# Changing a minibinder against an Actinomycetota transcriptional repressor

The target is a transcriptional repressor from Actinomycetota, or possibly one domain of it: MDLDATLRSHGHRVTRPRHVVWQVLAETDGHLNAQEITERVHALDPGVNQSSIYRTLALFTEIDLVRESRLGDAATWERSHGDAVIHLVCGVCGTVHHHHAPSVEALHRDLTSHGGFVTEAIDVRVTGRCADCNPL

The starting minibinder has 64 residues: NPAGWSKRLREDLEDLIAAVDDLERLRAEVERTGSPALERKEKRMRAWTERDVAKFMRKVAAAQ

The two are predicted to dock like this:
């Protein structure tokens, strides 16, 4: 994926903080909260303003490069994996697991075909306990 | 004199321009929706942007 071309095609500026934030998210599998993202961004470039990190996360969410989820107590971000992924949230440790579920894609198609509703997002969260927090 | 600025200082300027663009977009959305949550977000982001502008201006002064 060419970040510069993607940003420009959506009418957005290419900036240094946007590149650094993308590098962090592109190199990471799974969810990161704001503090984890900030620490990794500052490890690459300590001069990136905190406000720029938040603006970049909001922008990337808007154009679907990343997905923002309210998992546990705080917002987290991850690379977009497409609409077929369900988030399994452990209510004990807060770990998020991804479950690939083609049924979410089917739901998207169903909503689109009924009356022309323009579905902009489907976010499926399932709360429970992971194997580590419920080993029995 | 922007022509004499370091690459880093130019990158900082581009980031500030982007921040102002984002604030204007956010302000328009607040006006359109009247959302109290968006208004709180706009106030927070404006305060951050004002601090970033002040920081940038000090860097410009130090580069002269």
């Amino acid at each position: 994926m060419d970040l510069d071309a993607t940003l420009r095609s959506h009418g957005h500026r290419v900036t240094r903080p946007r590149h650094v934030v993308w590098q962090v998210l592109a190199e990471t599998d799974g969810h990161l909260n704001a503090q984890e993202i900030t620490e990794r961004v500052h490890a690459l470039d300590p001069g990136v303003n905190q406000s720029s990190i938040y603006r970049t996360l909001a922008l990337f969410t808007e154009i679907d490069l990343v997905r923002e989820s309210r998992l546990g107590d705080a917002a987290t971000w991850e690379r977009s994996h497409g609409d077929a992924v369900i988030h399994l949230v452990c209510g004990v440790c807060g770990t998020v697991h991804h479950h690939h579920a083609p049924s979410v894609e089917a739901l998207h198609r169903d909503l689109t075909s009924h009356g022309g509703f323009v579905t902009e997002a489907i976010d499926v969260r399932v709360t429970g306990r992971c194997a580590d927090c419920n080993p029995l | 004199n922007p022509a004499g600025w370091s690459k880093r200082l130019r990158e900082d300027l581009e980031d500030l321009i982007a921040a102002v663009d984002d604030l204007e977009r956010l302000r328009a959305e607040v006006e359109r929706t009247g959302s109290p949550a968006l208004e709180r977000k706009e106030k927070r982001m404006r305060a951050w942007t004002e601090r970033d502008v002040a920081k940038f201006m000090r860097k410009v002064a130090a580069a002269q």

The target site is rich in arginine, with R13 in a loop and R16, R18 and R55 in helices. It also offers the polar groups of N49, S51 and S52 and the ring of Y54. The binder's first helix presents acidic side chains to the arginines, while its second meets target N49, S51, Y54 and R55.

All structures and effects on binding here come from computation, not experiment. Each design is made from, and compared with, the best so far, called the parent. Changes are always to the binder.

## E11D and R51K

What comes of two charge-preserving changes, one in each helix? The modelled interface improves, and both are carried forward. The shorter D11 rests against target R16 as E11 does, and position 51 has no lasting target contact either way. These contacts do not explain the gain.

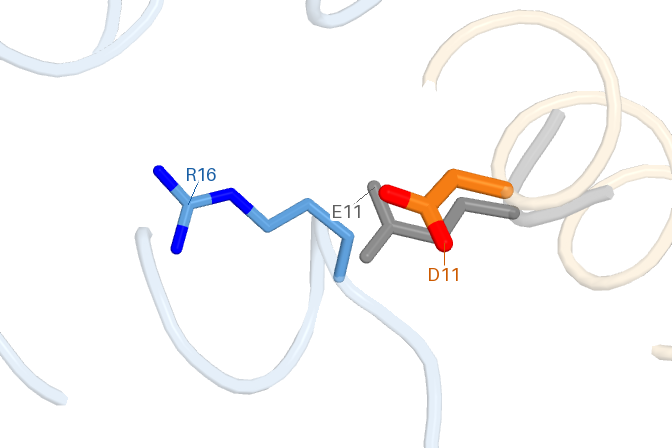
E11D beside target R16, with the old side chain gray, the new one orange and target residues blue. In every panel, a dashed line is a polar contact in that particular model; the text goes by what most predictions agree on, which may be fewer bonds.

## A19F

How does phenylalanine fare in place of this first-helix alanine? Predicted affinity falls sharply. Binder A19 lies against target R55, whereas the F19 design cannot be placed reliably. A spot that suits a methyl group may lack room for a ring.

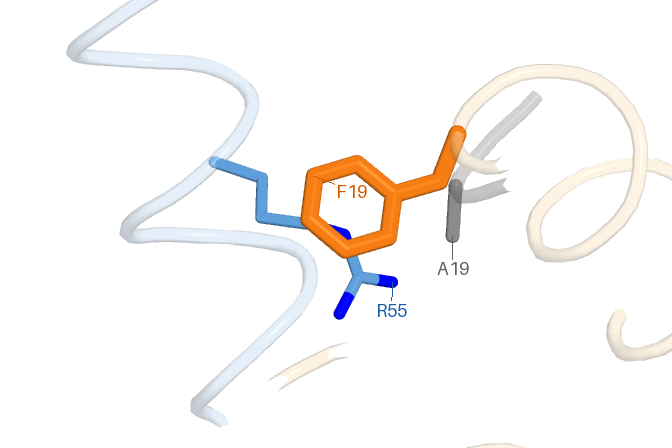
A19F beside target R55.

## D22N and W48Q

What if amides replace a first-helix acid and a second-helix tryptophan? The pair is predicted to diminish binding greatly. In the parent, D22 forms a salt bridge with target R18, and W48 leans on target S51 and Y54. With both charge and ring gone, no dependable arrangement emerges, and the two effects cannot be separated.

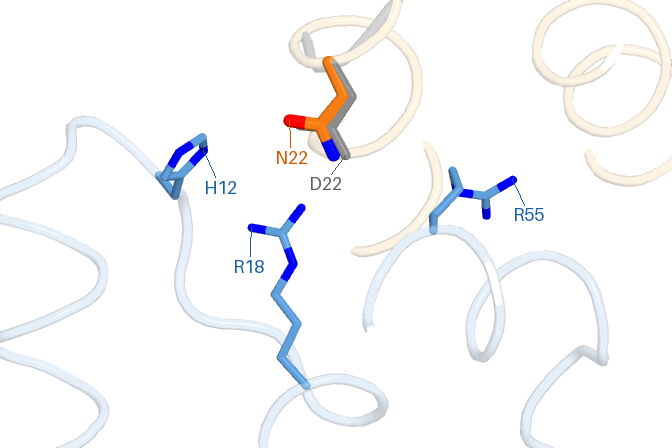
D22N, overlaid on the parent's pose, near target H12, R18 and R55.

## E14H and A19E

What happens when glutamate moves from position 14 to 19, leaving histidine behind? The modelled interface deteriorates badly. The parent's E14 only grazes target R13 and T15, while A19 sits against target R55. Crowding at 19 is plausible, but this design's placement is too uncertain to show it.

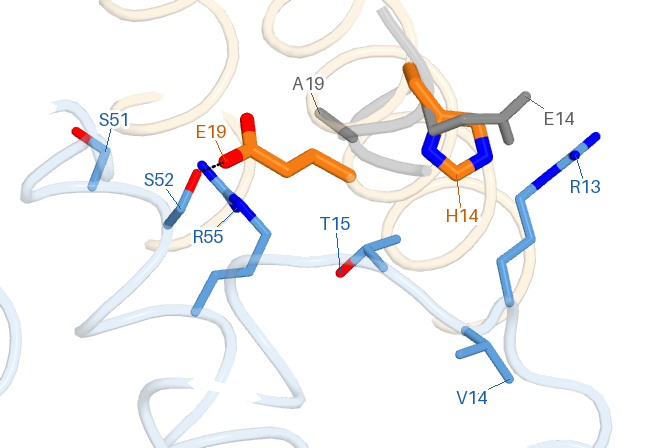
A19E and E14H with target R13, T15, S52 and R55.

## A19G and D21E

Does it matter if the first helix loses a methyl group and lengthens an acid? Predicted affinity holds about level, and the parent stays. E21 keeps the salt bridge to target R13, while G19 hardly reaches target R55. Salt bridges from binder D15 to target R55 and binder R25 to target E62 disappear at no evident net cost.

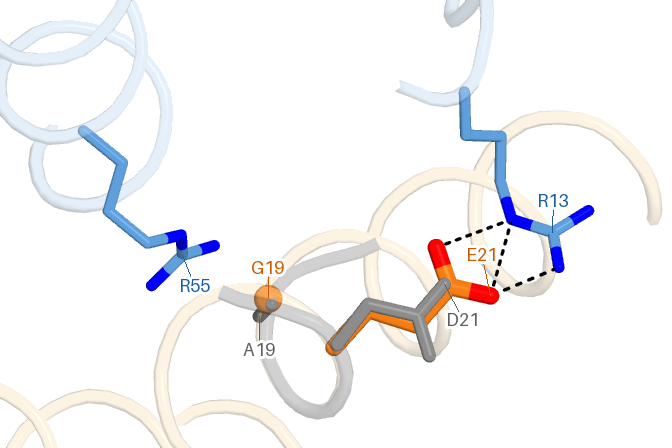
D21E and A19G with target R13 and R55.

## A19D

What does a short acid do at position 19? It is predicted to diminish binding severely. D19 gains a salt bridge to target R55, but binder D15 loses its bonds to target S52 and R55, and D11 leaves target R16. Binder R8 also nears the like charge of R16. The new pairing, even with another between binder K41 and target E62, apparently fails to repay this disruption.

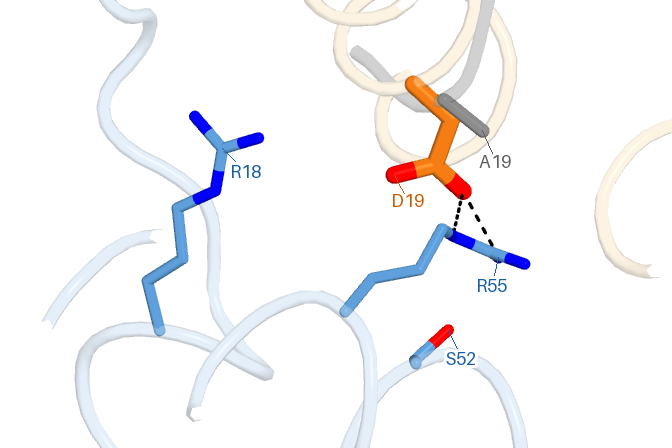
A19D among target R18, S52 and R55.

## D11E, I17L and A19F

How does F19 fare alongside a restored E11 and a leucine at 17? Predicted affinity falls steeply. The ring lies against target S52 and R55, but E11 and L17 only skim target R16 and R13, respectively. Binder M45 and W48 also lose their packing against target R55 and Y54, suggesting that the ring displaces the second helix.

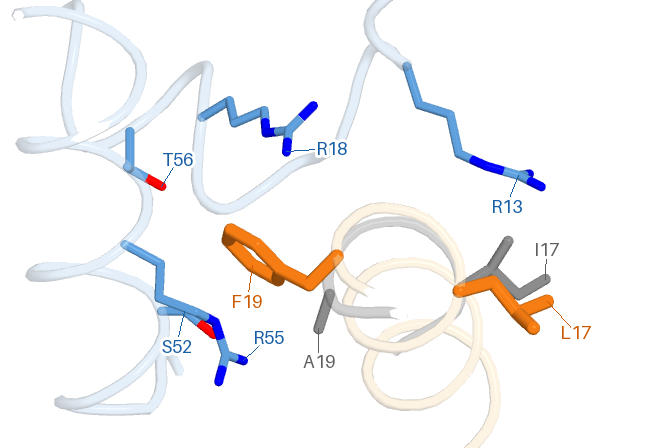
A19F and I17L with target R13, S52 and R55.

## R8Y and D22T

What if two charged first-helix residues become neutral? The modelled interface deteriorates greatly. The parent's R8 pairs with target D45 and touches G47, while its D22 pairs with target R18. Neither replacement can form a salt bridge, which may be why no convincing complex appears.

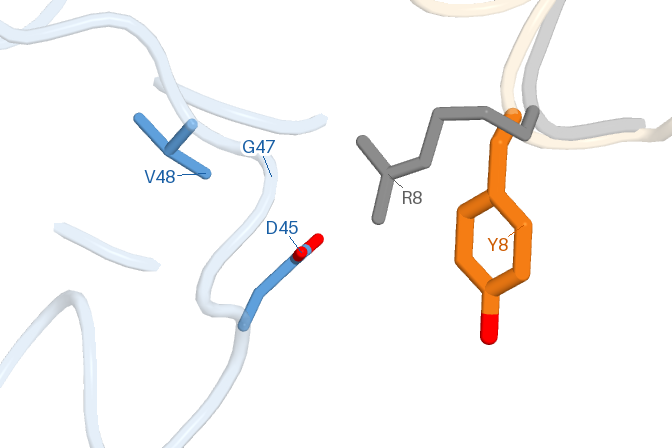
R8Y, overlaid on the parent's pose, near target D45, G47 and V48.

## W48A

What follows from cutting the second helix's tryptophan down to alanine? The change is predicted to boost binding, and this design becomes the parent. W48 covers target S51 and Y54, whereas A48 merely brushes S51. However, binder D22 gains packing and a salt bridge with target R55, and binder D52 trades its bridge to R55 for contact with target N49. Removing bulk may let these acids settle more favorably.

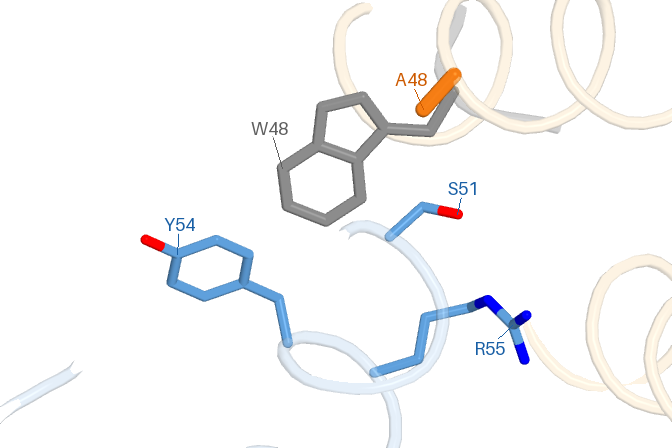
W48A beside target S51, Y54 and R55.

## A18L and R25I

How do two branched hydrophobic residues fare in the first helix? Predicted affinity falls far below the parent's. There, A18 touches target R13 and R25 hydrogen-bonds to target H12. Isoleucine cannot make that bond, and leucine may suit its charged surroundings poorly, but no trustworthy pose is available to tell.

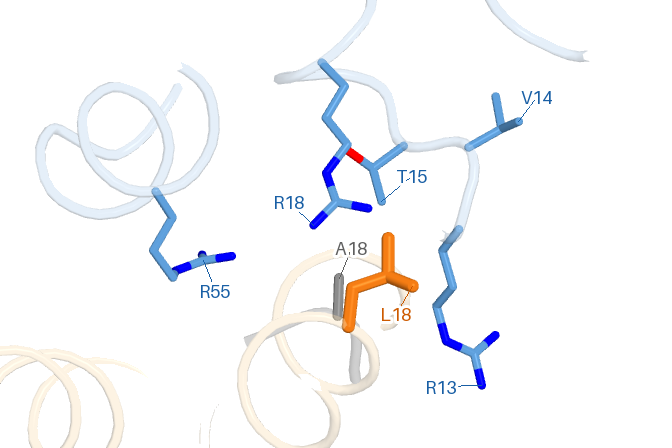
A18L, overlaid on the parent's pose, near target R13, R18 and R55.

## E14L, A19D and D21W

What if two first-helix acids turn hydrophobic while position 19 turns acidic? Together they are predicted to diminish binding drastically, leaving the placement unresolved. The changes remove the E14 and D21 salt bridges to target R13. They also put aspartate beside target R55, which is costly by itself in an earlier parent.

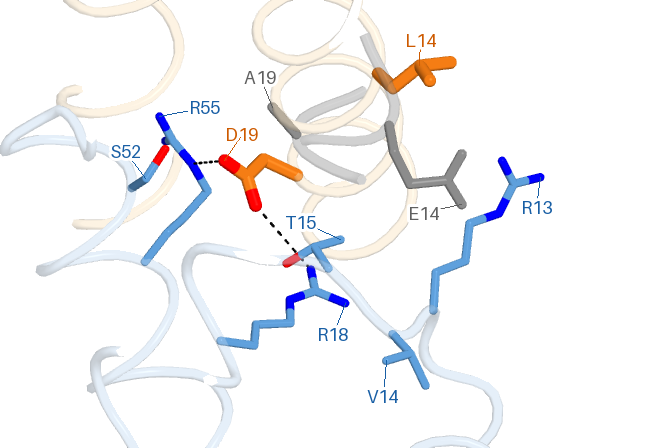
A19D and E14L with target R13, R18, S52 and R55.

## R8H, I17D and R25K

What comes of redistributing charge along the first helix? The modelled interface deteriorates severely, with no settled geometry. In the parent, R8 pairs with target D45, I17 rests on target R13, and R25 bonds to target H12. Mostly neutral histidine probably weakens the first pairing, though any of the three changes could contribute.

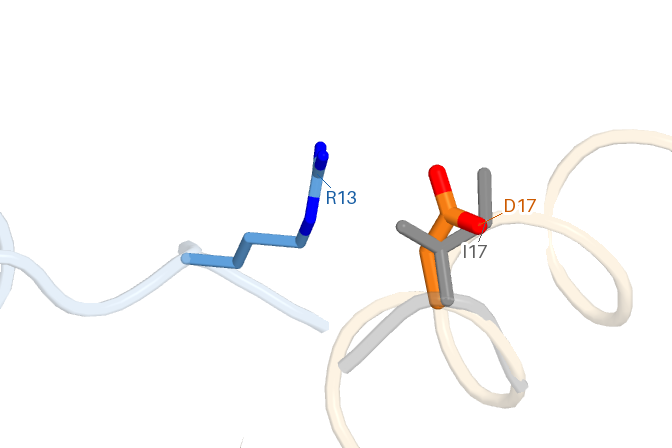
I17D, overlaid on the parent's pose, beside target R13.

## E14L

What does leucine at 14 do alone? Predicted affinity is essentially unchanged, so the parent remains. A salt bridge to target R13 gives way to faint contact with R13 and T15, suggesting that this particular bridge is dispensable.

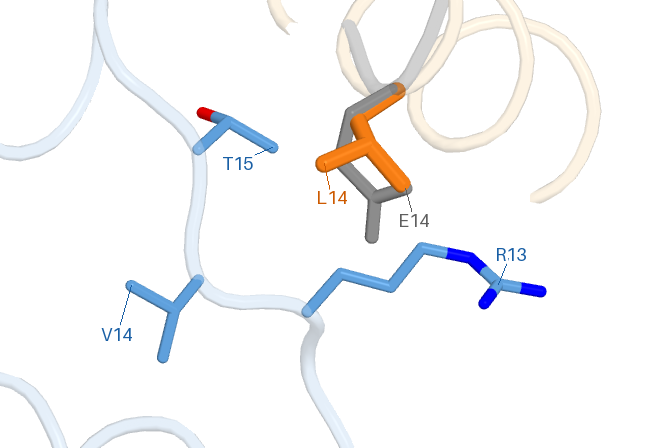
E14L beside target R13, V14 and T15.

## A19F with A48 in place

How does F19 behave once the tryptophan is gone? Again, predicted affinity falls sharply. The ring meets target S52 and R55, but the binder shifts, separating its D22 from target R55 and its D11 from target R16. New contacts, including binder D52 with target R55, apparently do not compensate.

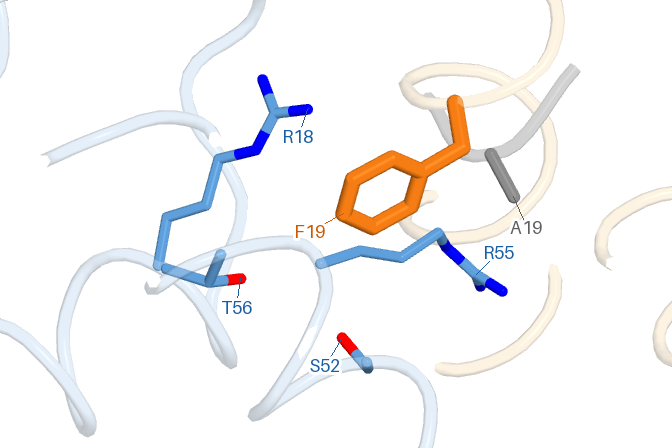
A19F among target R18, S52, R55 and T56.

## D15S

What happens when serine replaces this first-helix aspartate? This one change is predicted to diminish binding greatly. D15 touches target P17, hydrogen-bonds to S52 and forms a salt bridge with R55. Serine is shorter and uncharged, and the design finds no reliable seat, so D15 likely acts as an anchor.

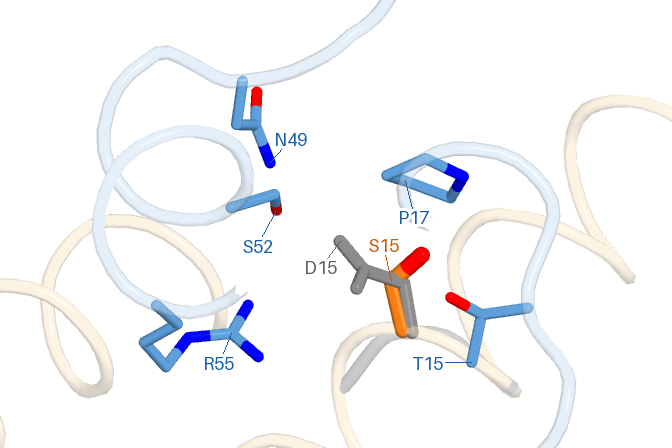
D15S, overlaid on the parent's pose, near target P17, S52 and R55.

## E14S and D52T

What if each helix trades an acid for a hydroxyl group? The modelled interface deteriorates badly, and its geometry becomes uncertain. The parent's E14 pairs with target R13, while its D52 touches target N49 and hydrogen-bonds to S51. Since E14L is tolerated, suspicion falls on D52T, although neither change is tested alone.

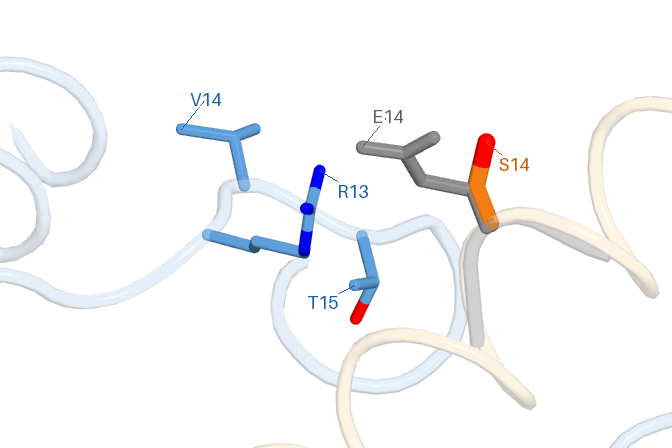
E14S, overlaid on the parent's pose, near target R13, V14 and T15.

## E14Y, A18N and A19D

How do a ring, an amide and an acid fare together in the first helix? Predicted affinity falls a long way, with no clear pose. In the parent, E14 and A18 contact target R13, and A19 contacts target R55. Given its earlier showing, A19D may be enough to explain the loss.

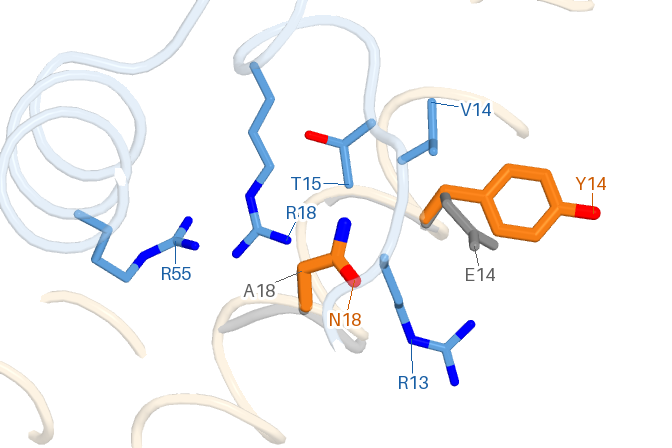
A18N and E14Y, overlaid on the parent's pose, near target R13, R18 and R55.

## E14L, A18E and D21E

What if leucine at 14 comes with glutamates at 18 and 21? Predicted affinity rises, and all three changes enter the parent. Where A18 simply touches target R13, E18 forms salt bridges with target R13, R18 and R55. L14 lies against R13, and position 21 loses steady contact.

The binder also shifts. Its K7 bonds to the backbone of target V14, its R8 replaces D11 against target R16 despite the like charge, and its D15 leaves target P17 and R55. An acid amid the arginines is a plausible source of the gain, but A18E is not tested alone.

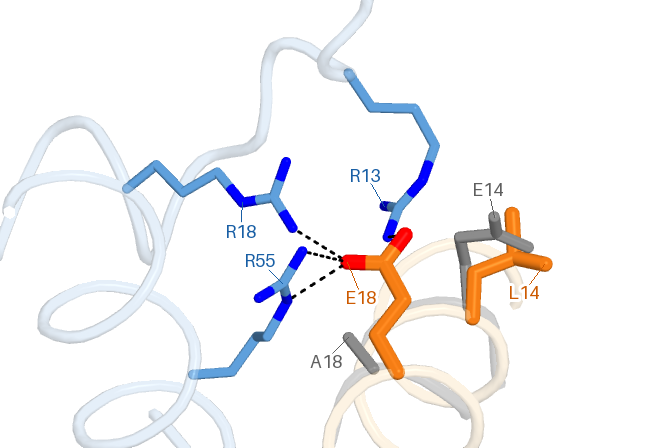
A18E and E14L, with the two binders superposed, among target R13, R18 and R55.

## A37E

Does an added acid in the second helix make a difference? The modelled interface is about as good as before, and the change is not kept. A37 grazes target D73, whereas E37 rests on target G72 without finding a charged partner.

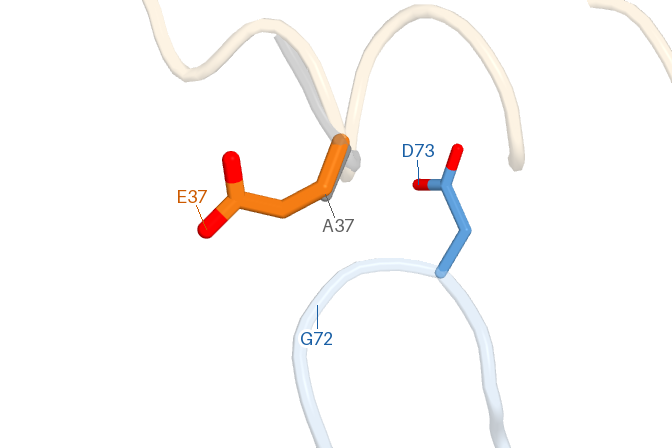
A37E, with the two binders superposed, beside target G72 and D73.

## What this target wants from a binder

The best design carries E11D, E14L, A18E, D21E, W48A and R51K: NPAGWSKRLRDDLLDLIEAVEDLERLRAEVERTGSPALERKEKRMRAATEKDVAKFMRKVAAAQ

Its predicted affinity is far above the starting design's, and its interface is modelled with confidence.

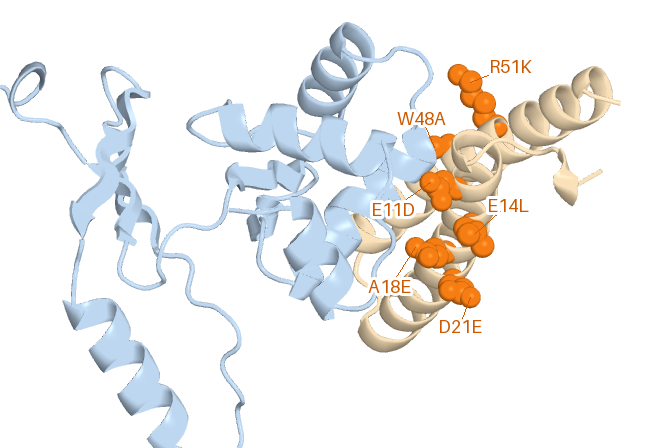
The final complex, with the target pale blue, the binder pale orange and side chains that differ from the start as orange spheres.

The predictions favor well-placed acids on the first helix. In the final model, binder D15 pairs with target R13 and R18 and hydrogen-bonds to S52. Binder E18 reaches target R13, R18 and R55, flanked by D11 on target R13 and D22 on target R55. On the second helix, a small alanine is preferred to tryptophan at 48, and D52 hydrogen-bonds to target Q50 and S51. The basic binder residues R8, R40 and K41 meet target D45, D73 and E68, respectively.

Binder position 14 accepts leucine, and 21 and 37 accept glutamate. Position 19 is best kept as small as alanine or glycine, since both a ring and an acid fare poorly there. The predictions also favor keeping D15 and, less certainly because they change only in combination, R8, D22 and D52. A new salt bridge is worth having only if the surrounding contacts can accommodate it.